Biochemist: One arginine stands out on this target. It sits on a strand edge in a neighborhood with many glutamates and aspartates, so a binder has to deal with both signs of charge. The target is a lipocalin family protein from Pedobacter, possibly one domain of it.

Target sequence: MMKKFTLFILIVAIFTITGCKKDQENDKENPNTIVARWIASSILEITYKNGKEIRRDNDTQNNLMVEFKSDGTGTSQRDDESANFTYTLKDGKLIFKTEGEFDEYKIKSLTNSELELYQEESETEDGMDYKYIVEIKLKKQ

Starting minibinder, 76 residues: DFEDYIYYGMFFSRKIPKEVREKYYDELQEAYEKVVEEVAKAGFKSAEEARREIRRRMYQIFKKYYRKYMREEKPQ

This is the structural model for those sequences.
């Protein structure tokens, strides 16, 4: 409540003290965002059994495109197939929904030109502990 | 056929490993036929809603067999 009226006063005071705003905030307004079209450069899948890596598949010849839009929708395409999805991103956790399914990734890294997604799942099967890793590296189009 | 309901967008459109499909073809087709039968008995309002439910169930079944395949050690 007090902030609304204080903001008005602060704006006036800034104009009278400095006269002009510096554009230094513009240098800080280069946030890395997932809102873009992205082309996957690799899809890596790893399986661990009781802590030991037993399988590693790295697909660097895929044709996966993913586009995230600012309205929380997106599209994906691979080969001649495409899908529409919705997504949310909160605290580095990316959740996708397509036709009633959902999947979850963590953003492992995000720069102006590169996006790396990470997923880890675990299960116990026949008394053995399995862990499945997916890493998707994407470059901005 | 069950291949009509394998959804490529589940990892942002993953390749369908040919080896998974070929190794578990009979199991996937049998599961598909059961899912179709169960969805038909459930009495969905439209063919489109029925197909979406079949896709949802087949996605879970595909994920199950995909994981089973990924638990196998890769030949040296």
């Amino acid at each position: 409540m007090m902030k609304k009226f204080t903001l008005f006063i602060l704006i006036v005071a800034i104009f009278t003290i400095t006269g002009c705003k510096k554009d230094q905030e513009n240098d800080k307004e280069n946030p890395n965002t997932i809102v873009a079209r992205w082309i996957a450069s690799s899809i890596l899948e790893i399986t661990y059994k009781n802590g030991k890596e037993i399988r590693r598949d790295n697909d660097t010849q895929n044709n996966l495109m993913v586009e995230f839009k600012s309205d929380g929708t997106g599209t994906s395409q691979r080969d001649d197939e495409s899908a529409n999805f919705t997504y949310t991103l909160k605290d580095g956790k990316l959740i996708f929904k397509t036709e009633g399914e959902f999947d979850e990734y963590k953003i492992k890294s995000l720069t102006n030109s590169e996006l790396e997604l990470y997923q880890e799942e675990s299960e116990t099967e026949d008394g053995m502990d399995y862990k499945y890793i997916v890493e998707i590296k994407l470059k901005k189009q | 056929d069950f291949e009509d309901y394998i959804y490529y967008g589940m990892f942002f459109s993953r390749k369908i490993p040919k080896e998974v499909r070929e190794k578990y073809y009979d199991e996937l087709q049998e599961a598909y036929e059961k899912v179709v039968e169960e969805v038909a008995k459930a009495g969905f309002k439209s063919a489109e809603e029925a197909r979406r439910e079949i896709r949802r169930r087949m996605y879970q079944i595909f994920k199950k067999y995909y994981r089973k395949y990924m638990r196998e050690e890769k030949p040296q």

Structural biologist: That arginine is the target's R55. In the starting pose, the binder's Y69, M70 and E72 all meet it near the end of helix 2. Bear in mind that the poses and the verdicts on binding both come from structure prediction; nobody has measured them.

Biochemist: Start in the binder's first loop, with Y to V at position 7 and R to V at position 14. Y7 packs against the target's A83 and T98, while R14 lies near R78, a like charge.

Structural biologist: This candidate is predicted to leave binding about where it was, so the baseline stays. V7 now rests on E101, and V14 has no lasting contact. Losing R14 may cost little here because it faced another positive charge.

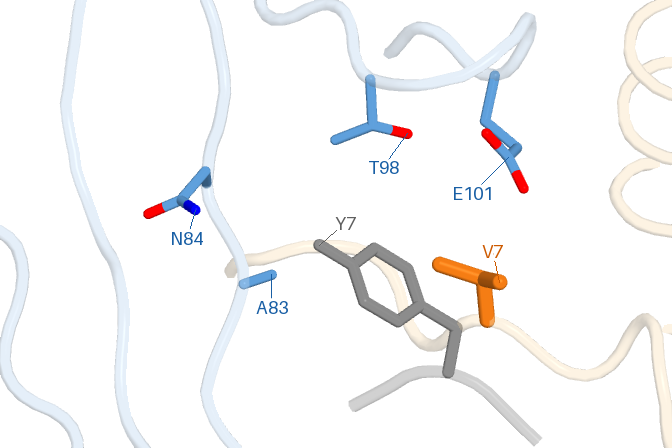
Close-up of Y7V, with the old side chain gray, the new one orange and the target's A83, N84, T98 and E101 blue. In every panel, a dashed line is a polar contact in that particular model; the description keeps to bonds found in a majority of the models.

Biochemist: Next, helix 2: R to F at position 56 and M to E at position 70. R56 only grazes G100. M70 packs on E45, R55 and Y132, and its backbone hydrogen-bonds to T47.

Structural biologist: The pair is predicted to impair binding severely, and the baseline is kept. F56 gains E101, but E70 has only slight contact with T47, R55 and Y132. A likely factor is the loss of methionine's nonpolar packing.

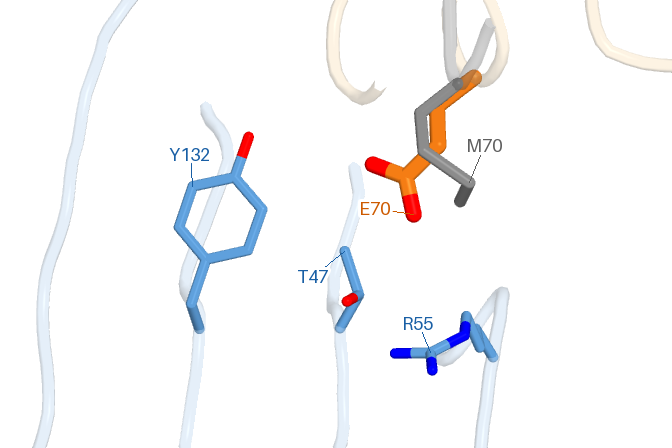
Close-up of M70E, with the target's T47, R55 and Y132.

Biochemist: What about an aspartate there? This candidate has R to D at position 56, M to D at position 70 and R to M at position 71. R71, also on helix 2, forms a salt bridge with E123, packs on E125, Y130 and Y132, and hydrogen-bonds to Y132.

Structural biologist: It is expected to be a far weaker binder, so the baseline holds. The prediction doesn't settle on a way of docking, which leaves no new contacts to read. Two positive charges are gone from a surface rich in acids, which probably hurts.

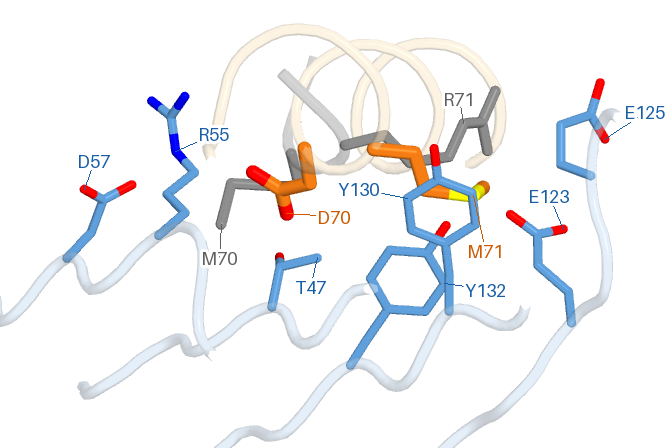
Close-up of M70D and R71M, with the target's T47, R55, D57, E123, E125, Y130 and Y132.

Biochemist: Now R to F at position 67, M to I at position 70 and E to H at position 73. R67 packs on E121 and Y132 and forms a salt bridge with E121. E73, in the closing loop, packs on I54.

Structural biologist: The trio is computed to be unfavorable, and the baseline stands. F67 still covers E121, E123 and Y132, I70 keeps T47, R55 and Y132, and H73 just grazes R55. The lost salt bridge at position 67 is one plausible reason, though three changes are mixed together.

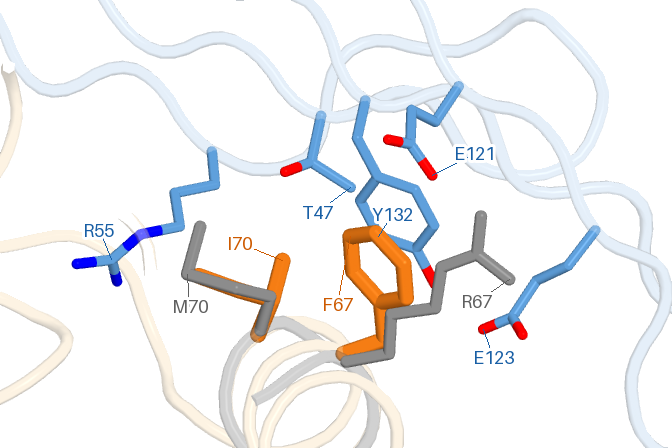
Close-up of M70I and R67F, with the target's T47, R55, E121, E123 and Y132.

Biochemist: Then Y to N at position 8, in the first loop, with R to H at position 71. Y8 packs on E81.

Structural biologist: This candidate underperforms in silico, and the baseline remains. N8 only skims S82 and A83. H71 keeps its packing on Y130 and Y132 and its hydrogen bond to Y132, but not the salt bridge with E123. Histidine is mostly uncharged at neutral pH, which may explain part of the loss.

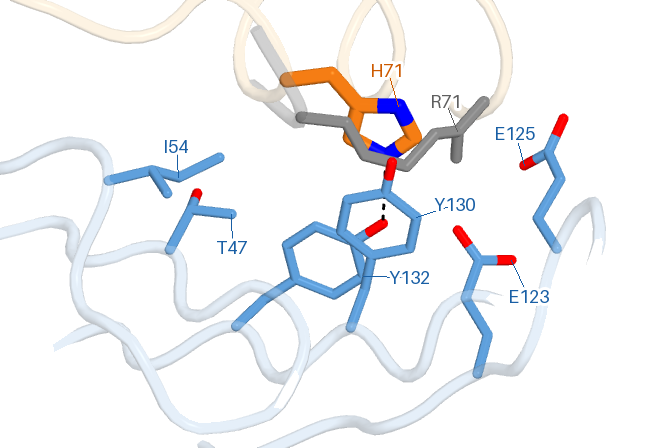
Close-up of R71H, with the target's T47, I54, E123, E125, Y130 and Y132.

Biochemist: Back to the target's R55. Y69 packs on it and hydrogen-bonds to it through both side chain and backbone. The mutations are Y to R at position 69 and R to M at position 71.

Structural biologist: Together they are predicted to diminish binding by a wide margin, so the baseline is unchanged. R69 finds no lasting partner, and M71 packs on T47 and Y130. An arginine at position 69 would bring like charge toward R55, a probable penalty alongside the charge lost at position 71.

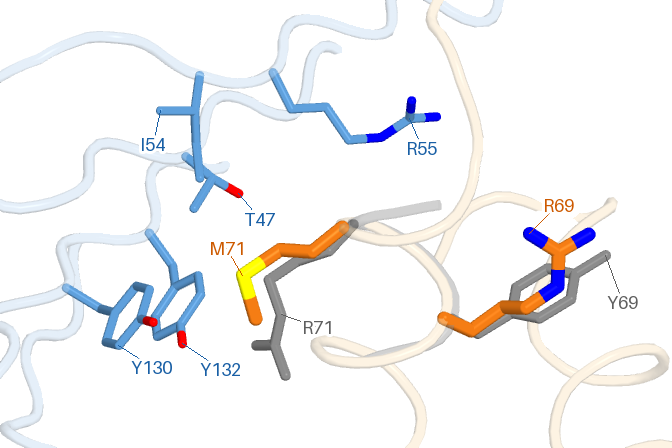
Close-up of R71M and Y69R, with the target's T47, I54, R55, Y130 and Y132.

Biochemist: The next candidate has M to R at position 10, R to K at position 67 and R to Q at position 71. M10, in the first loop, makes slight contact with D103 and Y105.

Structural biologist: It is expected to be a much weaker binder, and the baseline carries on. No dependable docking emerges. K67 preserves the positive charge while Q71 does not, so the loss at position 71 is a reasonable suspect, but nothing here isolates it.

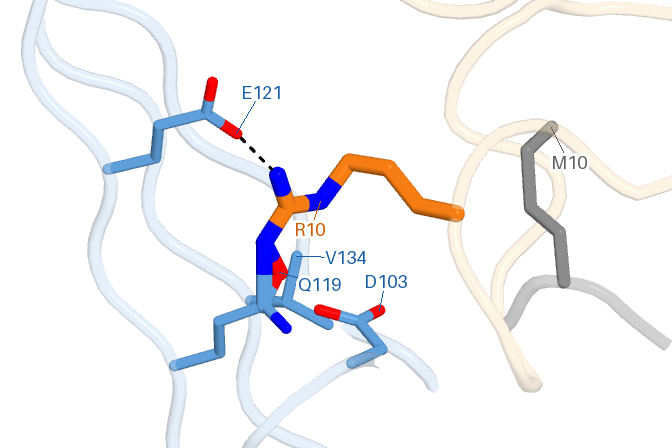
Close-up of M10R, with the target's D103, Q119, E121 and V134.

Biochemist: Three at the tail end: Y to H at position 69, E to D at position 72 and K to E at position 74. The backbone of E72 hydrogen-bonds to R55. K74 pairs backbone to backbone with I54 and forms a salt bridge with D57.

Structural biologist: Predicted binding barely moves, and the baseline stays. H69 still hydrogen-bonds to R55, and D72 keeps its backbone bond. E74 trades D57 for a salt bridge with R55, and that exchange of one charge pair for another may be why little changes.

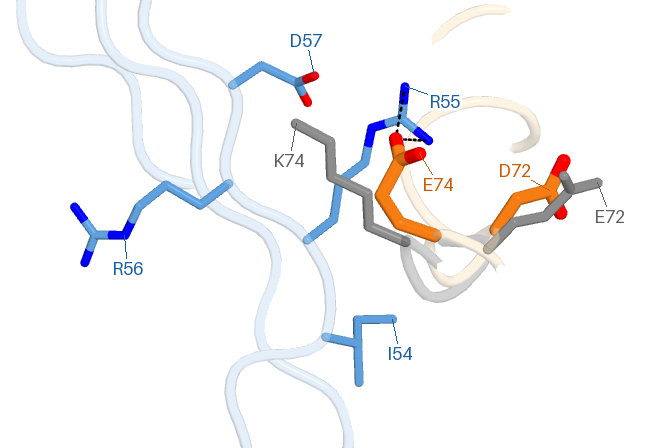
Close-up of K74E and E72D, with the target's I54, R55, R56 and D57.

Biochemist: Position 70 again, M to L this time, with E to P at position 73.

Structural biologist: The computed ranking is essentially level, so the baseline is retained. L70 packs on Y132 but gives up its other contacts, and P73 lightly touches I54 and R55. Leucine is also nonpolar, which may soften the change.

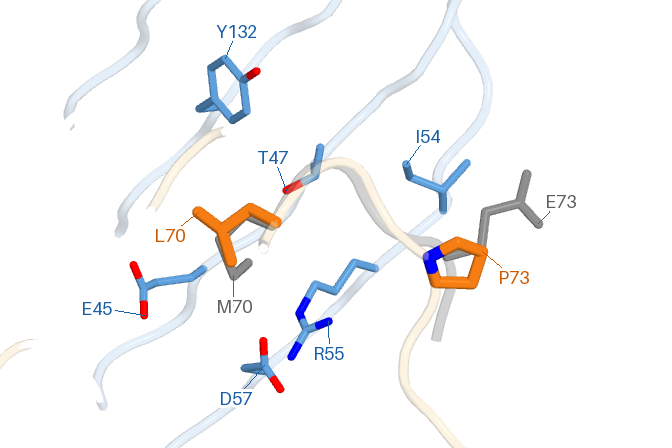
Close-up of M70L and E73P, with the target's E45, T47, I54, R55, D57 and Y132.

Biochemist: Now K to Y at position 15, R to K at position 67 and R to F at position 71. K15, at the start of helix 1, has a faint contact with D59.

Structural biologist: The candidate is computed to be strongly unfavorable, and the baseline persists. The docking is again unresolved. Phenylalanine can stack on tyrosines but cannot pair with E123, which fits the idea that charge matters at position 71.

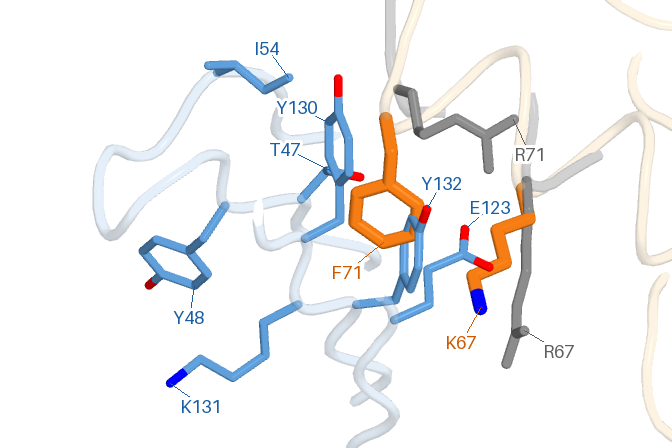
Close-up of R71F and R67K, with the target's T47, Y48, I54, E123, Y130, K131 and Y132.

Biochemist: Then S to W at position 13, K to E at position 15 and R to I at position 67. The backbone of S13, in the first loop, hydrogen-bonds to R78.

Structural biologist: These are predicted to impair binding badly, so the baseline is kept. No reliable pose comes out. Two positive side chains leave an acidic surface, a likely handicap, though the bulky tryptophan can't be separated from it.

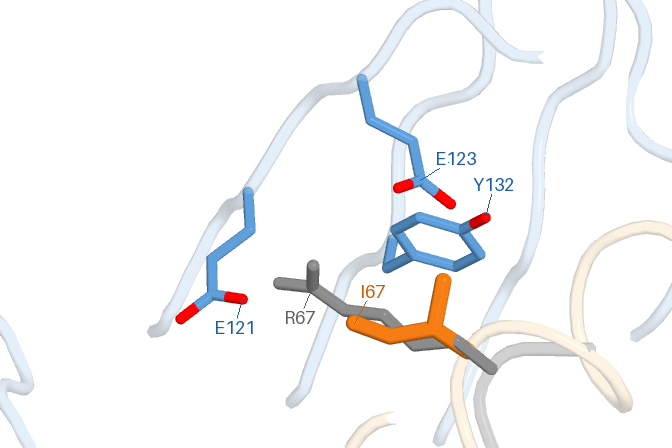
Close-up of R67I, with the target's E121, E123 and Y132.

Biochemist: The first loop and the tail together: Y to R at position 8, M to P at position 10 and E to Q at position 72.

Structural biologist: This candidate outperforms the baseline in silico and replaces it. R8 has no lasting contact, and Q72 keeps the backbone bond to R55. P10 packs on F85 and F96, while the neighboring F11 gains V66, Y105 and L117. More nonpolar contact is the likeliest benefit, but the three mutations arrive together.

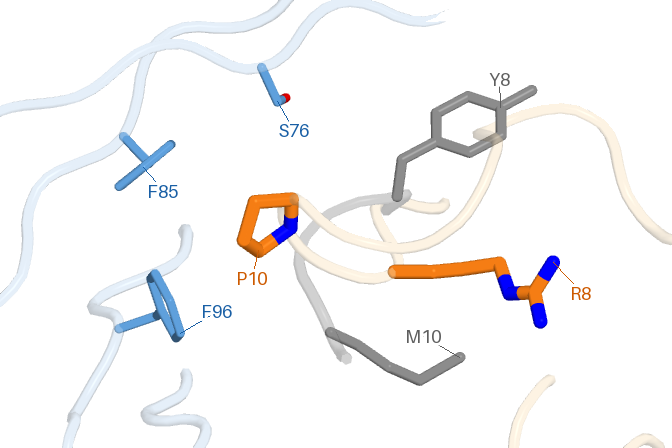
Close-up of M10P and Y8R, with the target's S76, F85 and F96.

Biochemist: On that new baseline, M to R at position 70 and R to H at position 71. M70 now packs on R55 and keeps its backbone bond to T47.

Structural biologist: The pair is expected to be a weaker binder, and the new baseline stays. R70 gains hydrogen bonds to T47 and the backbone of E45, plus a salt bridge with D57, yet it also sits by R55. H71 again lacks the salt bridge with E123. Like charge at position 70 and lost charge at position 71 could both contribute.

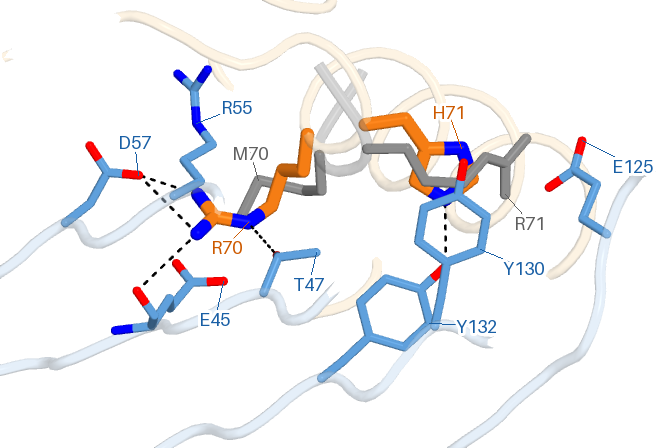
Close-up of M70R and R71H, with the target's E45, T47, R55, D57, E125, Y130 and Y132.

Biochemist: Next, A to E at position 42, on helix 1 and away from the target, with K to N at position 74. In this baseline K74 pairs backbone to backbone with I54, and its side chain hydrogen-bonds to the backbone of R56.

Structural biologist: Together they are predicted to boost binding, and they become the baseline. N74 keeps the bond to R56's backbone and packs on R55, while E42 touches nothing on the target. Elsewhere, R14 gains a salt bridge with E45. Less positive charge beside R55 may help, but the pair isn't separated.

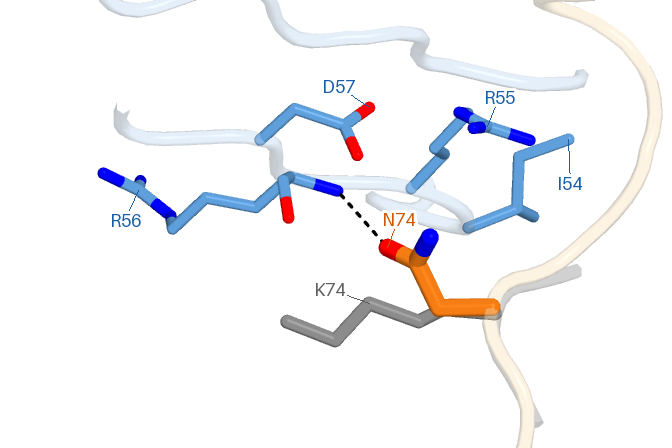
Close-up of K74N, with the target's I54, R55, R56 and D57.

Biochemist: Helix 2 faces E101 through Y59, which packs on it, and Q60, which hydrogen-bonds to it. The mutations are Y to R at position 59, Q to R at position 60 and E to P at position 73.

Structural biologist: This candidate underperforms in silico, so the baseline is unchanged. R59 hardly meets E101, R60 has no steady partner, and P73 loosens its hold on I54. Opposite charge seems not to be enough when the contacts themselves are lost.

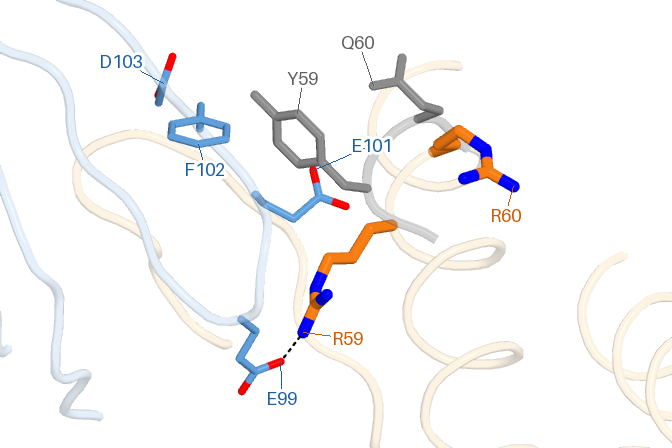
Close-up of Y59R and Q60R, with the target's E99, E101, F102 and D103.

Biochemist: Try Y to I at position 59 with M to L at position 70.

Structural biologist: The pair is predicted to diminish binding greatly, and the baseline remains. I59 still packs on E101. L70 holds R55 and Y132 but loses E45 and the backbone bond to T47. Those contacts don't fully account for so large a drop.

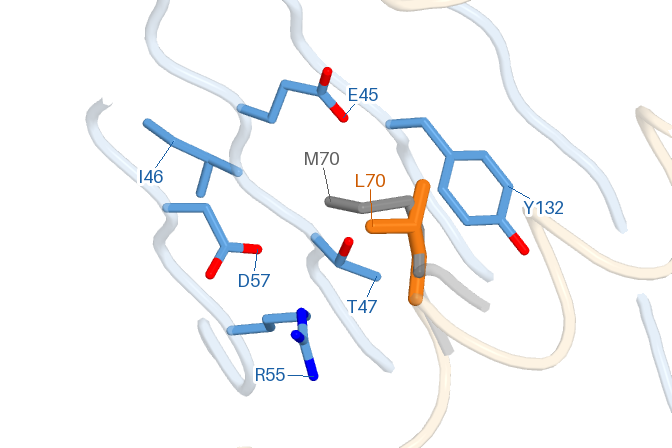
Close-up of M70L, with the target's E45, I46, T47, R55, D57 and Y132.

Biochemist: Last, three arginines: R to E at position 21 on helix 1, and R to P at position 55 and R to A at position 67 on helix 2. They form salt bridges with E81, with E99, and with E121 and E123, respectively.

Structural biologist: The trio is computed to be highly unfavorable, so the baseline stands. E21 and P55 have no lasting contact, and A67 only brushes Y130 and Y132. The loss of all those salt bridges is the natural suspect, without showing which matters most.

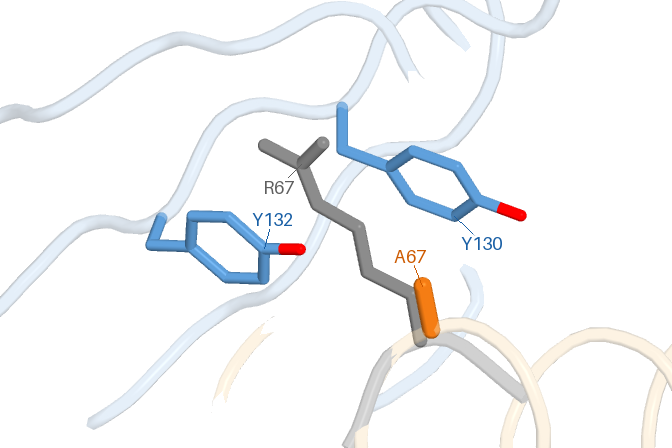
Close-up of R67A, with the target's Y130 and Y132.

Biochemist: So which design comes out on top?

Structural biologist: The one carrying Y8R, M10P, A42E, E72Q and K74N, predicted to bind far better than the start.

Final design: DFEDYIYRGPFFSRKIPKEVREKYYDELQEAYEKVVEEVAKEGFKSAEEARREIRRRMYQIFKKYYRKYMRQENPQ

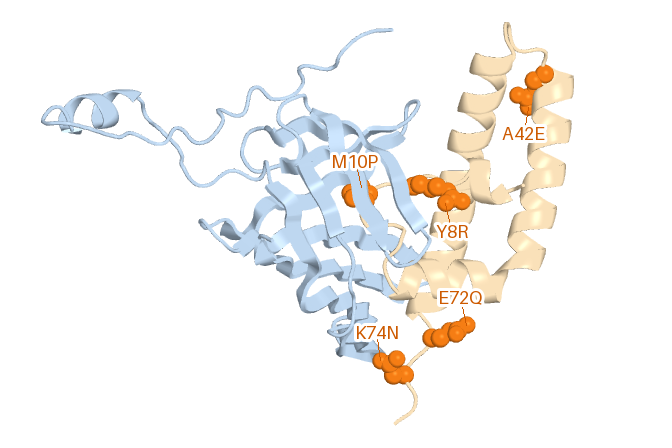
The whole final complex, with the target pale blue, the binder pale orange and the side chains that differ from the start shown as orange spheres.

Biochemist: What does this target want from a binder?

Structural biologist: The predictions favor arginine at positions 67 and 71, facing E121, E123 and E125. Every replacement tried at either position came in a losing candidate, always with other mutations. R21 and R55 suit E81 and E99, though they were only changed together. Position 70 favors a nonpolar side chain, with methionine the safest choice: acids and arginine appear only in losing sets, isoleucine in one, and leucine's results are mixed.

Biochemist: And around the target's R55?

Structural biologist: Y69 fits well. Histidine is tolerated in one set, while arginine looks risky. Position 72 holds R55 through its backbone, so E, D and Q all keep that contact. Position 74 accepts lysine or glutamate, with asparagine in the best design. Y59 and Q60 look worth keeping against E101.

In the first loop, the favored pattern is nonpolar: P10 and F11 against V66, F85, F96, Y105 and L117. Avoid stripping positive charge from the acidic strands or adding it beside R55, and treat each lesson as provisional wherever mutations were tested together.